# Substitutions in a minibinder against a YraN family protein

The target was a bacterial protein of the YraN family. Its binding site combined strands, loops and helices, presenting both hydrophobic and acidic side chains.

Target sequence: MNSSKKVKKSFFKQIQGLNSLIFGKNSEDLALKWLEKNRFKIINRNYSCRFGELDIIAIKEDILHFIEVKASINYESEYRLDNKKMQKIIKTIQVFLQKNDDYANYAYCIDLISINNNKINFIENIYI

The starting binder, with 64 residues and three helices: MSEEILLKALRELAVSDELEKQALRAVRRKREKGRSREEVAEQLAEVARLRGRDPEEFFREVRQ

A model of the two together, with the target as the first chain:
């Protein structure tokens, strides 16, 4: 049994997970402030079901916006044609709409907020 | 840019029937609320760029 090796590996994974969580929270807060300033009404955040997660759900001008938040370094190549992520998002949206009748007939889109050096880039309809 | 070219560009970017349908609904709503065809084209150009395509070349191909 090599408990020292297991403990060190687990510790590094915990630190990496914590850093990712802290980074994600800060980016989400910046995104929420930007959205409110730009007249979005925040409906929900960190919505999850067994199929996946949605970072921010908002409404503007009778359109439902499902918004992903990313801190981007090389975002273009990593975001293109991620079919697995797209399918998880679609399934999660379907669950949300099934459980929230008030929004069932809204047009919706899936958007991206990318944050680079505290600079927000809002891109609508990243998944079509 | 014409409405026809915008719709063709959107369909060219689409990889899911459901999301294409929703994107068309969303664009229609935004146009009704006053978003110009040029603003919609700029948004689609950003999507093309995200997918590693040069927007000028993309729209040139769409117009063909």

All structures, and all judgments of whether binding rose, fell or held steady, were computed rather than measured. Each mutant was made from the template, meaning the best design up to that point, and compared with it.

## Helix 2 and the loop before it

The first mutant combined A14D, in the binder's first loop, with A23N in helix 2. Both alanines had rested against the target's C-terminal Ile128. With these substitutions, the modelled complex seemed far more loosely bound. No reliable pose emerged. Larger, polar groups may have suited the isoleucine poorly, but neither substitution could be blamed individually.

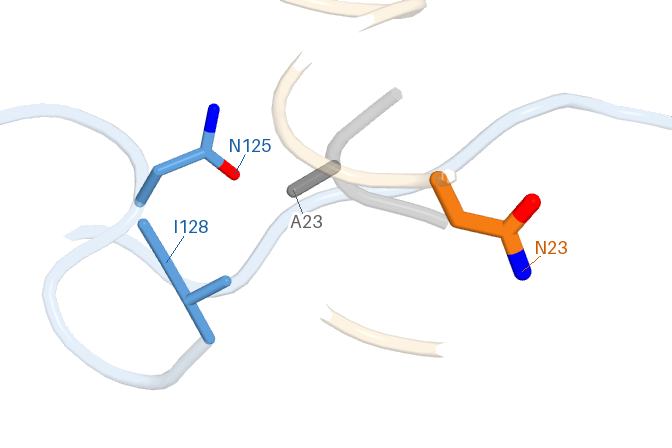
A23N laid onto the template's pose near target Asn125 and Ile128, with the old side chain gray, the new one orange and target residues blue. Only one of the repeated predictions is pictured each time, with dashes for its possible hydrogen bonds; a bond that most other predictions lack is treated as absent in the text.

Q22D replaced a helix 2 glutamine that lay against target Tyr108 and hydrogen-bonded to its backbone. It was predicted to be a large setback. The binder could not be placed with confidence; aspartate, being shorter and lacking an amide donor, probably could not reproduce those contacts.

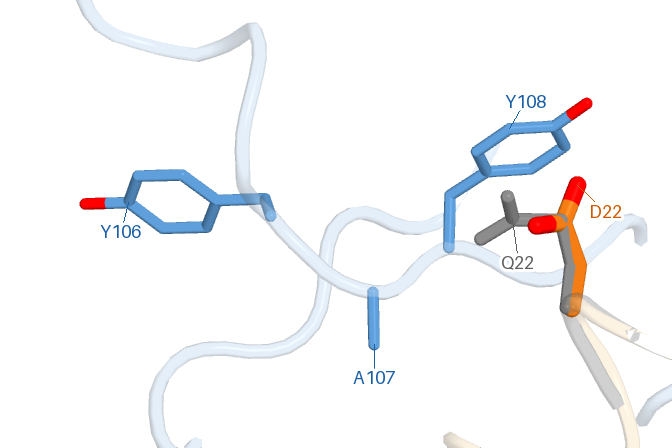
Q22D on the template's pose, with target Tyr106, Ala107 and Tyr108.

E18M and R25Y were made together in helix 2. Glu18 had hydrogen-bonded to target Tyr108, while Arg25 touched target Ala107 and bonded to the backbone of Asn105 and Tyr106. In short, the prediction was worse binding. Met18 met target Ile90 instead, Tyr25 kept all but the Tyr106 bond, and binder Leu19 lost contact with target Ile110. The new packing apparently did not repay these losses.

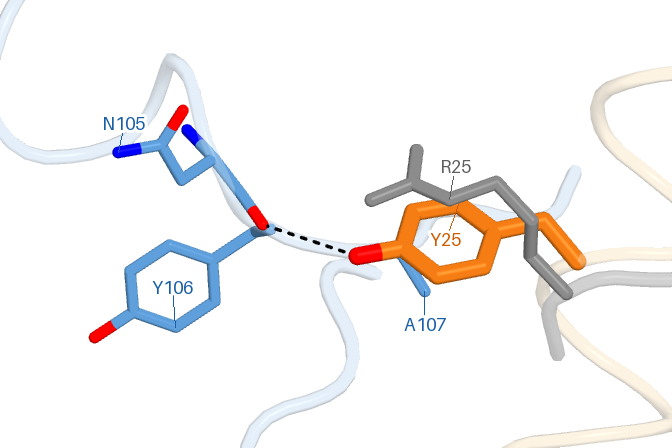
R25Y beside target Asn105, Tyr106 and Ala107.

S16M changed a loop serine whose backbone hydrogen-bonded to that of target Ile128. Predicted binding was better than that of the template, and this mutant took its place. Met16 lost the bond but packed against target Met86 and Ile90, while binder Val15 and Leu19 left Met86. In this background, covering the hydrophobic helix face with a flexible, nonpolar side chain may have helped.

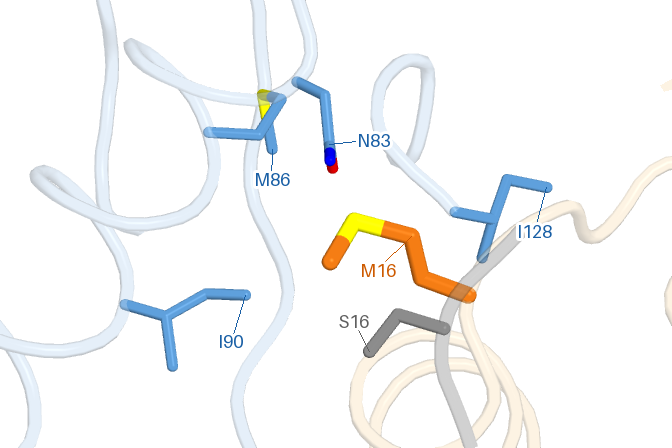
S16M with target Asn83, Met86, Ile90 and Ile128.

A23G removed a helix 2 methyl group that only grazed target Tyr108, Asn125 and Ile128. It greatly weakened predicted binding. No dependable pose was found, and such light contacts did not explain so large an effect.

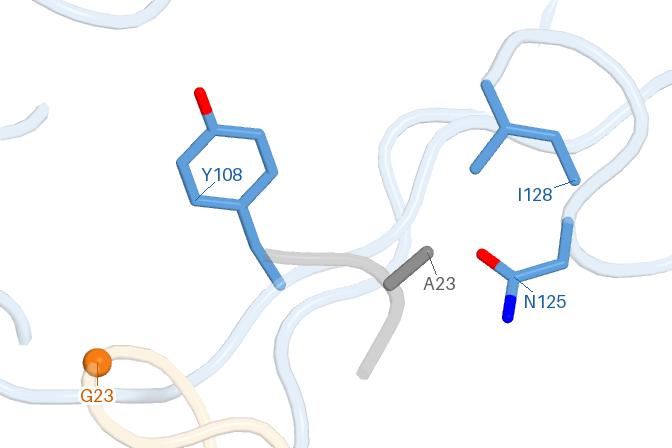
A23G on the template's pose, near target Tyr108, Asn125 and Ile128.

V15N altered a loop valine that shared a backbone hydrogen bond with target Ile128. With it, the computed complex seemed much more loosely bound. Its arrangement was uncertain. Asparagine favors different backbone conformations from valine and may have reshaped the loop.

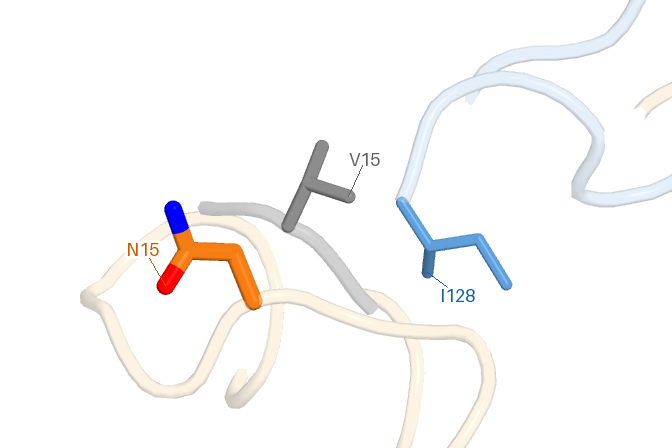
V15N on the template's pose, beside target Ile128.

## The charged flank of helices 2 and 3

K30L and R35Y replaced two binder residues that formed salt bridges with target Glu124. Lys30, in helix 2, also touched target Glu61 and Ile63, and Arg35, in the following loop, also paired with Glu61. The combination was expected to be a major setback. It gave no trustworthy pose, plausibly because neutral side chains left the acidic patch short of partners.

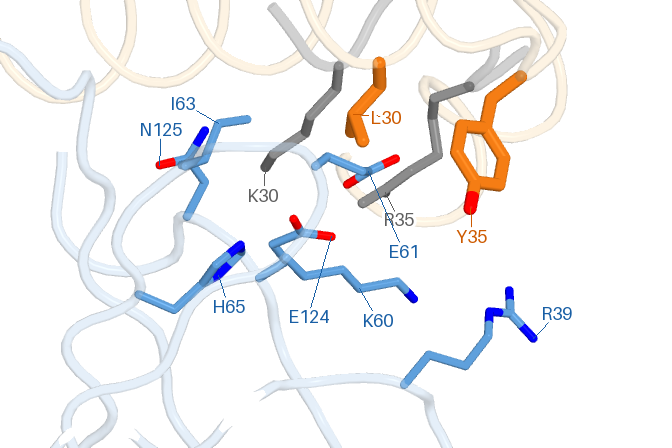
K30L and R35Y on the template's pose, with target residues including Glu61, Ile63 and Glu124.

R49E reversed the charge of a helix 3 arginine that formed a salt bridge with target Glu76. The prediction, in brief, was far worse binding. No convincing complex was obtained, probably because an attraction had become a repulsion.

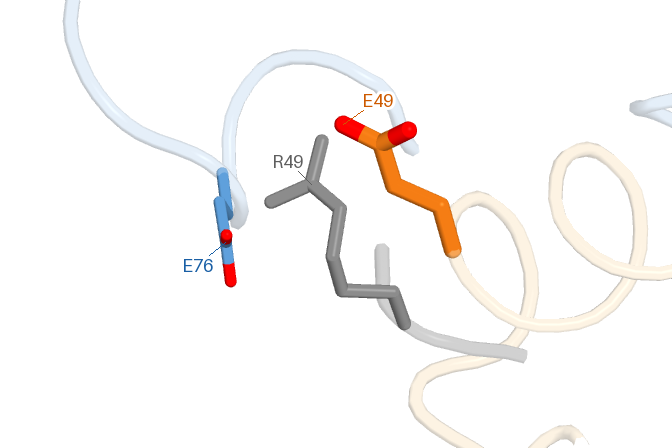
R49E on the template's pose, opposite target Glu76.

R31L changed a helix 2 arginine with no consistent target contact. Modelled binding surpassed that of the template, so R31L was carried forward with S16M. Leu31 made no lasting contact either. Elsewhere, binder Val15 regained target Met86 and binder Arg29 formed a salt bridge with target Asp62, while binder Leu50 left target Ile123. Any benefit was presumably indirect.

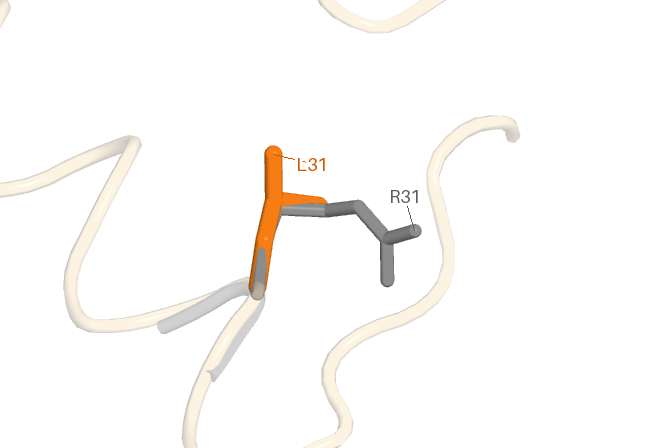
R31L, with no target residue near enough to draw.

## Around the target's C-terminal segment

L10I, in helix 1, was combined with A23G. In this template Leu10 only brushed target Ile128, whereas Ala23 packed against it. The pair strengthened predicted binding, and both entered the template. Ile10 now packed against Ile128, Gly23 lightly touched it, and binder Arg51 hydrogen-bonded to its backbone. Binder Glu18 gained packing with target Tyr108, although binder Val15 lost its contacts with target Leu81, Met86 and Ile128.

Glycine may have let Ile128 settle differently once Ile10 was there to meet it. Because A23G had fared badly before L10I and R31L were present, its effect appeared to depend on context.

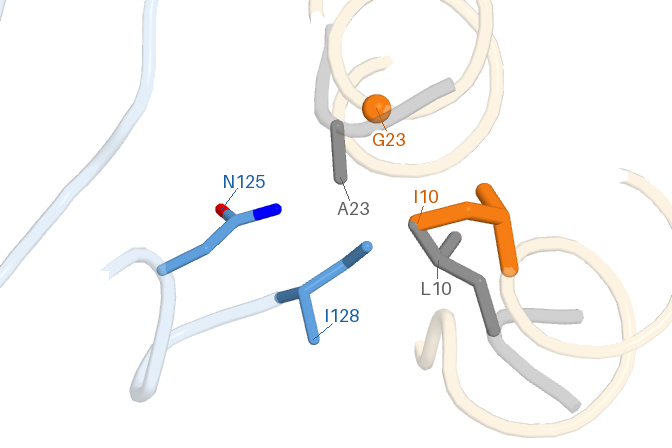
L10I and A23G with target Asn125 and Ile128.

Q43R replaced a helix 3 glutamine that touched and hydrogen-bonded to target Glu124. With arginine there, the modelled complex seemed far less tightly bound. No pose could be assigned reliably. Although the charge was complementary, Glu124 already had binder Lys30 and Arg35 as partners, and another long cation may have crowded them.

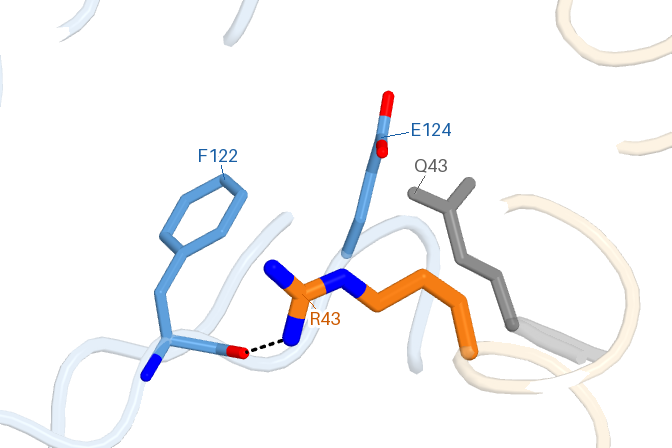
Q43R near target Phe122 and Glu124.

E18W and K30R both lay in helix 2. Glu18 had packed against and hydrogen-bonded to target Tyr108, while Lys30 touched target Ile63 and paired with Glu124. This mutant was predicted to be a severe setback. Arg30 preserved the lysine's contacts, but Trp18 lay against target Ile90 and Ile93 instead, and binder Gln22 and Arg25 lost their bonds to the target backbone at Tyr108 and Asn105. The bulky indole may have displaced the helix, although neither substitution was tested alone.

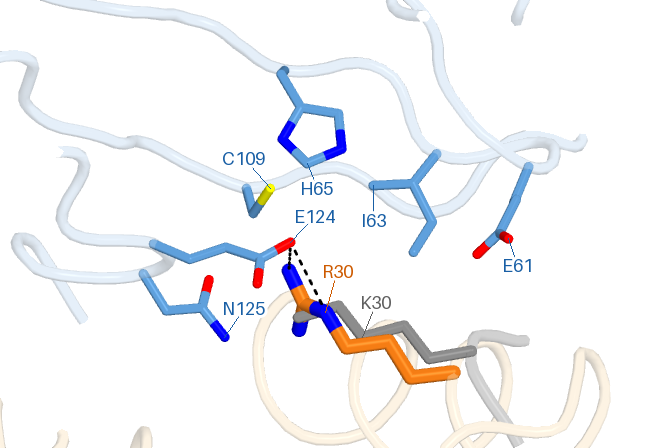
K30R among target residues including Glu61, Ile63 and Glu124.

I10K put a charge in place of the helix 1 isoleucine that rested on target Ile128. Put briefly, predicted binding was worse. Lys10 found no stable partner, and the pose shifted: binder Val15 moved onto target Met86 and Ile90, while binder Met16 lost Ile90 and binder Glu18 lost target Tyr108. Nonpolar contact at position 10 seemed to help position the binder.

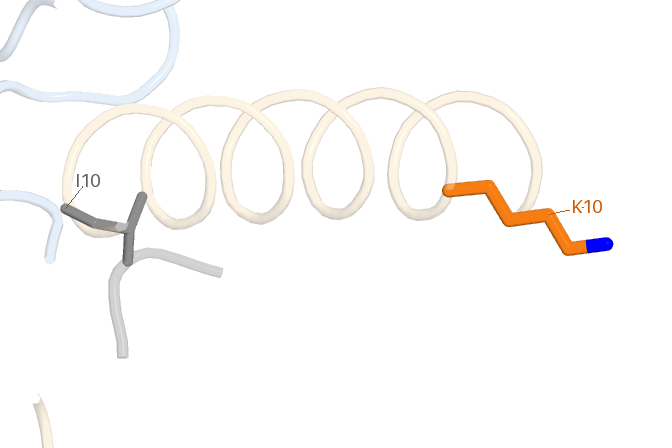
I10K with the old binder laid onto the new pose and no target residue near enough to draw.

A14K and R51E were introduced together. Ala14, in the loop, had scarcely reached target Ile128, while Arg51, in helix 3, hydrogen-bonded to the target backbone at Ile126 and Ile128. Computed binding was far below that of the template. No credible pose resulted. Glutamate cannot donate hydrogen bonds to backbone carbonyls, which offered one explanation, but Lys14 may also have contributed.

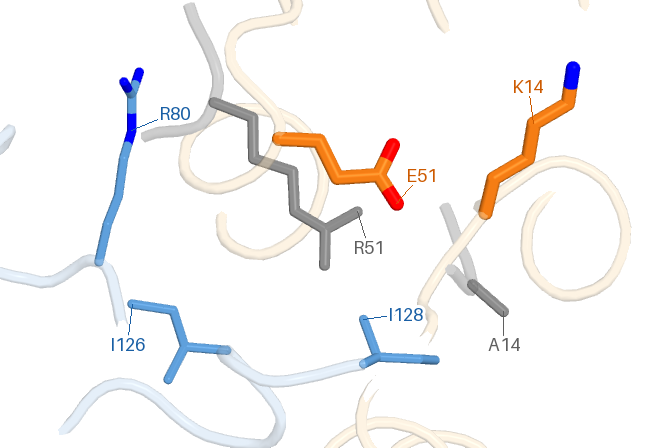
A14K and R51E on the template's pose, with target Arg80, Ile126 and Ile128.

## The binder's connecting loops

M16S restored serine where methionine had been touching target Ile90. It left predicted binding essentially unchanged, and the template kept Met16. Ser16 made no persistent contact, and binder Glu18 lost its packing against target Tyr108. Methionine's earlier advantage apparently mattered less after the intervening substitutions.

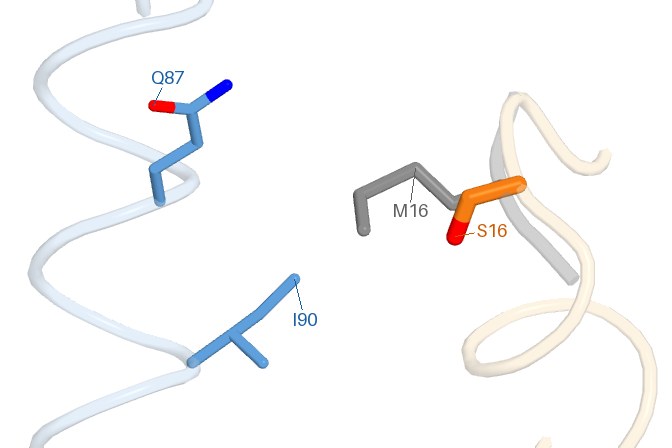
M16S beside target Gln87 and Ile90.

R35N replaced the loop arginine that formed salt bridges with target Glu61 and Glu124. With this substitution, the predicted complex seemed much more loosely bound. Asn35 only skimmed Glu61, and binder Arg51 lost its bond to target Ile128. A short, neutral amide probably lacked both the reach and the charge to link the two carboxylates.

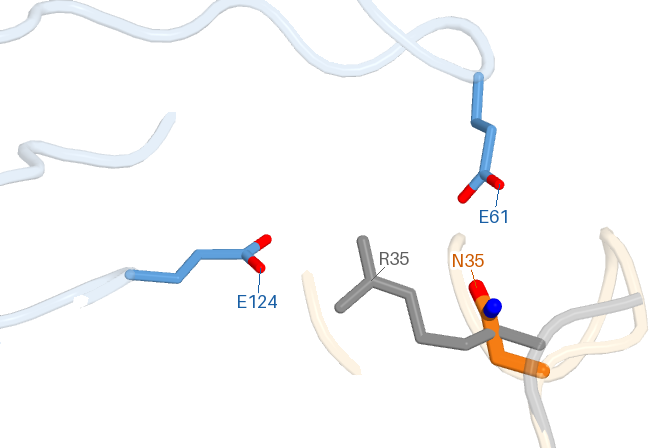
R35N with target Glu61 and Glu124.

## The interface as a whole

The best design carried L10I, S16M, A23G and R31L. It was predicted to bind far better than the starting binder, and its interface was modelled with confidence.

Final sequence: MSEEILLKAIRELAVMDELEKQGLRAVRRKLEKGRSREEVAEQLAEVARLRGRDPEEFFREVRQ

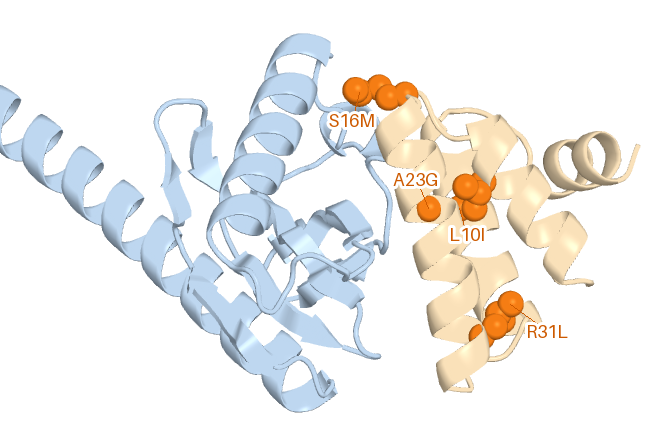
The final complex, with the target pale blue, the binder pale orange and side chains that differ from the start as orange spheres.

The predictions favored nonpolar binder side chains against target Ile90 and Ile128: Ile10, Leu19 (never varied) and, less critically, Met16. Gly23 was favored only alongside Ile10 and Leu31. Hydrogen bonds to the target's Asn105–Tyr108 segment came from binder Glu18, Gln22 and Arg25, while binder Gln43 and Arg51 held its C-terminal segment. Positive charge was favored at binder positions 30 and 35, facing target Glu61 and Glu124, and at 49, facing target Glu76.

The predictions argued against lysine at binder position 10, asparagine at 15 or 35, acidic residues at 22 or 49, and an additional arginine at 43. On the less direct evidence of paired substitutions, they also disfavored charge at 14, glutamate at 51, and trading the hydrogen bonds of helix 2 for hydrophobic bulk.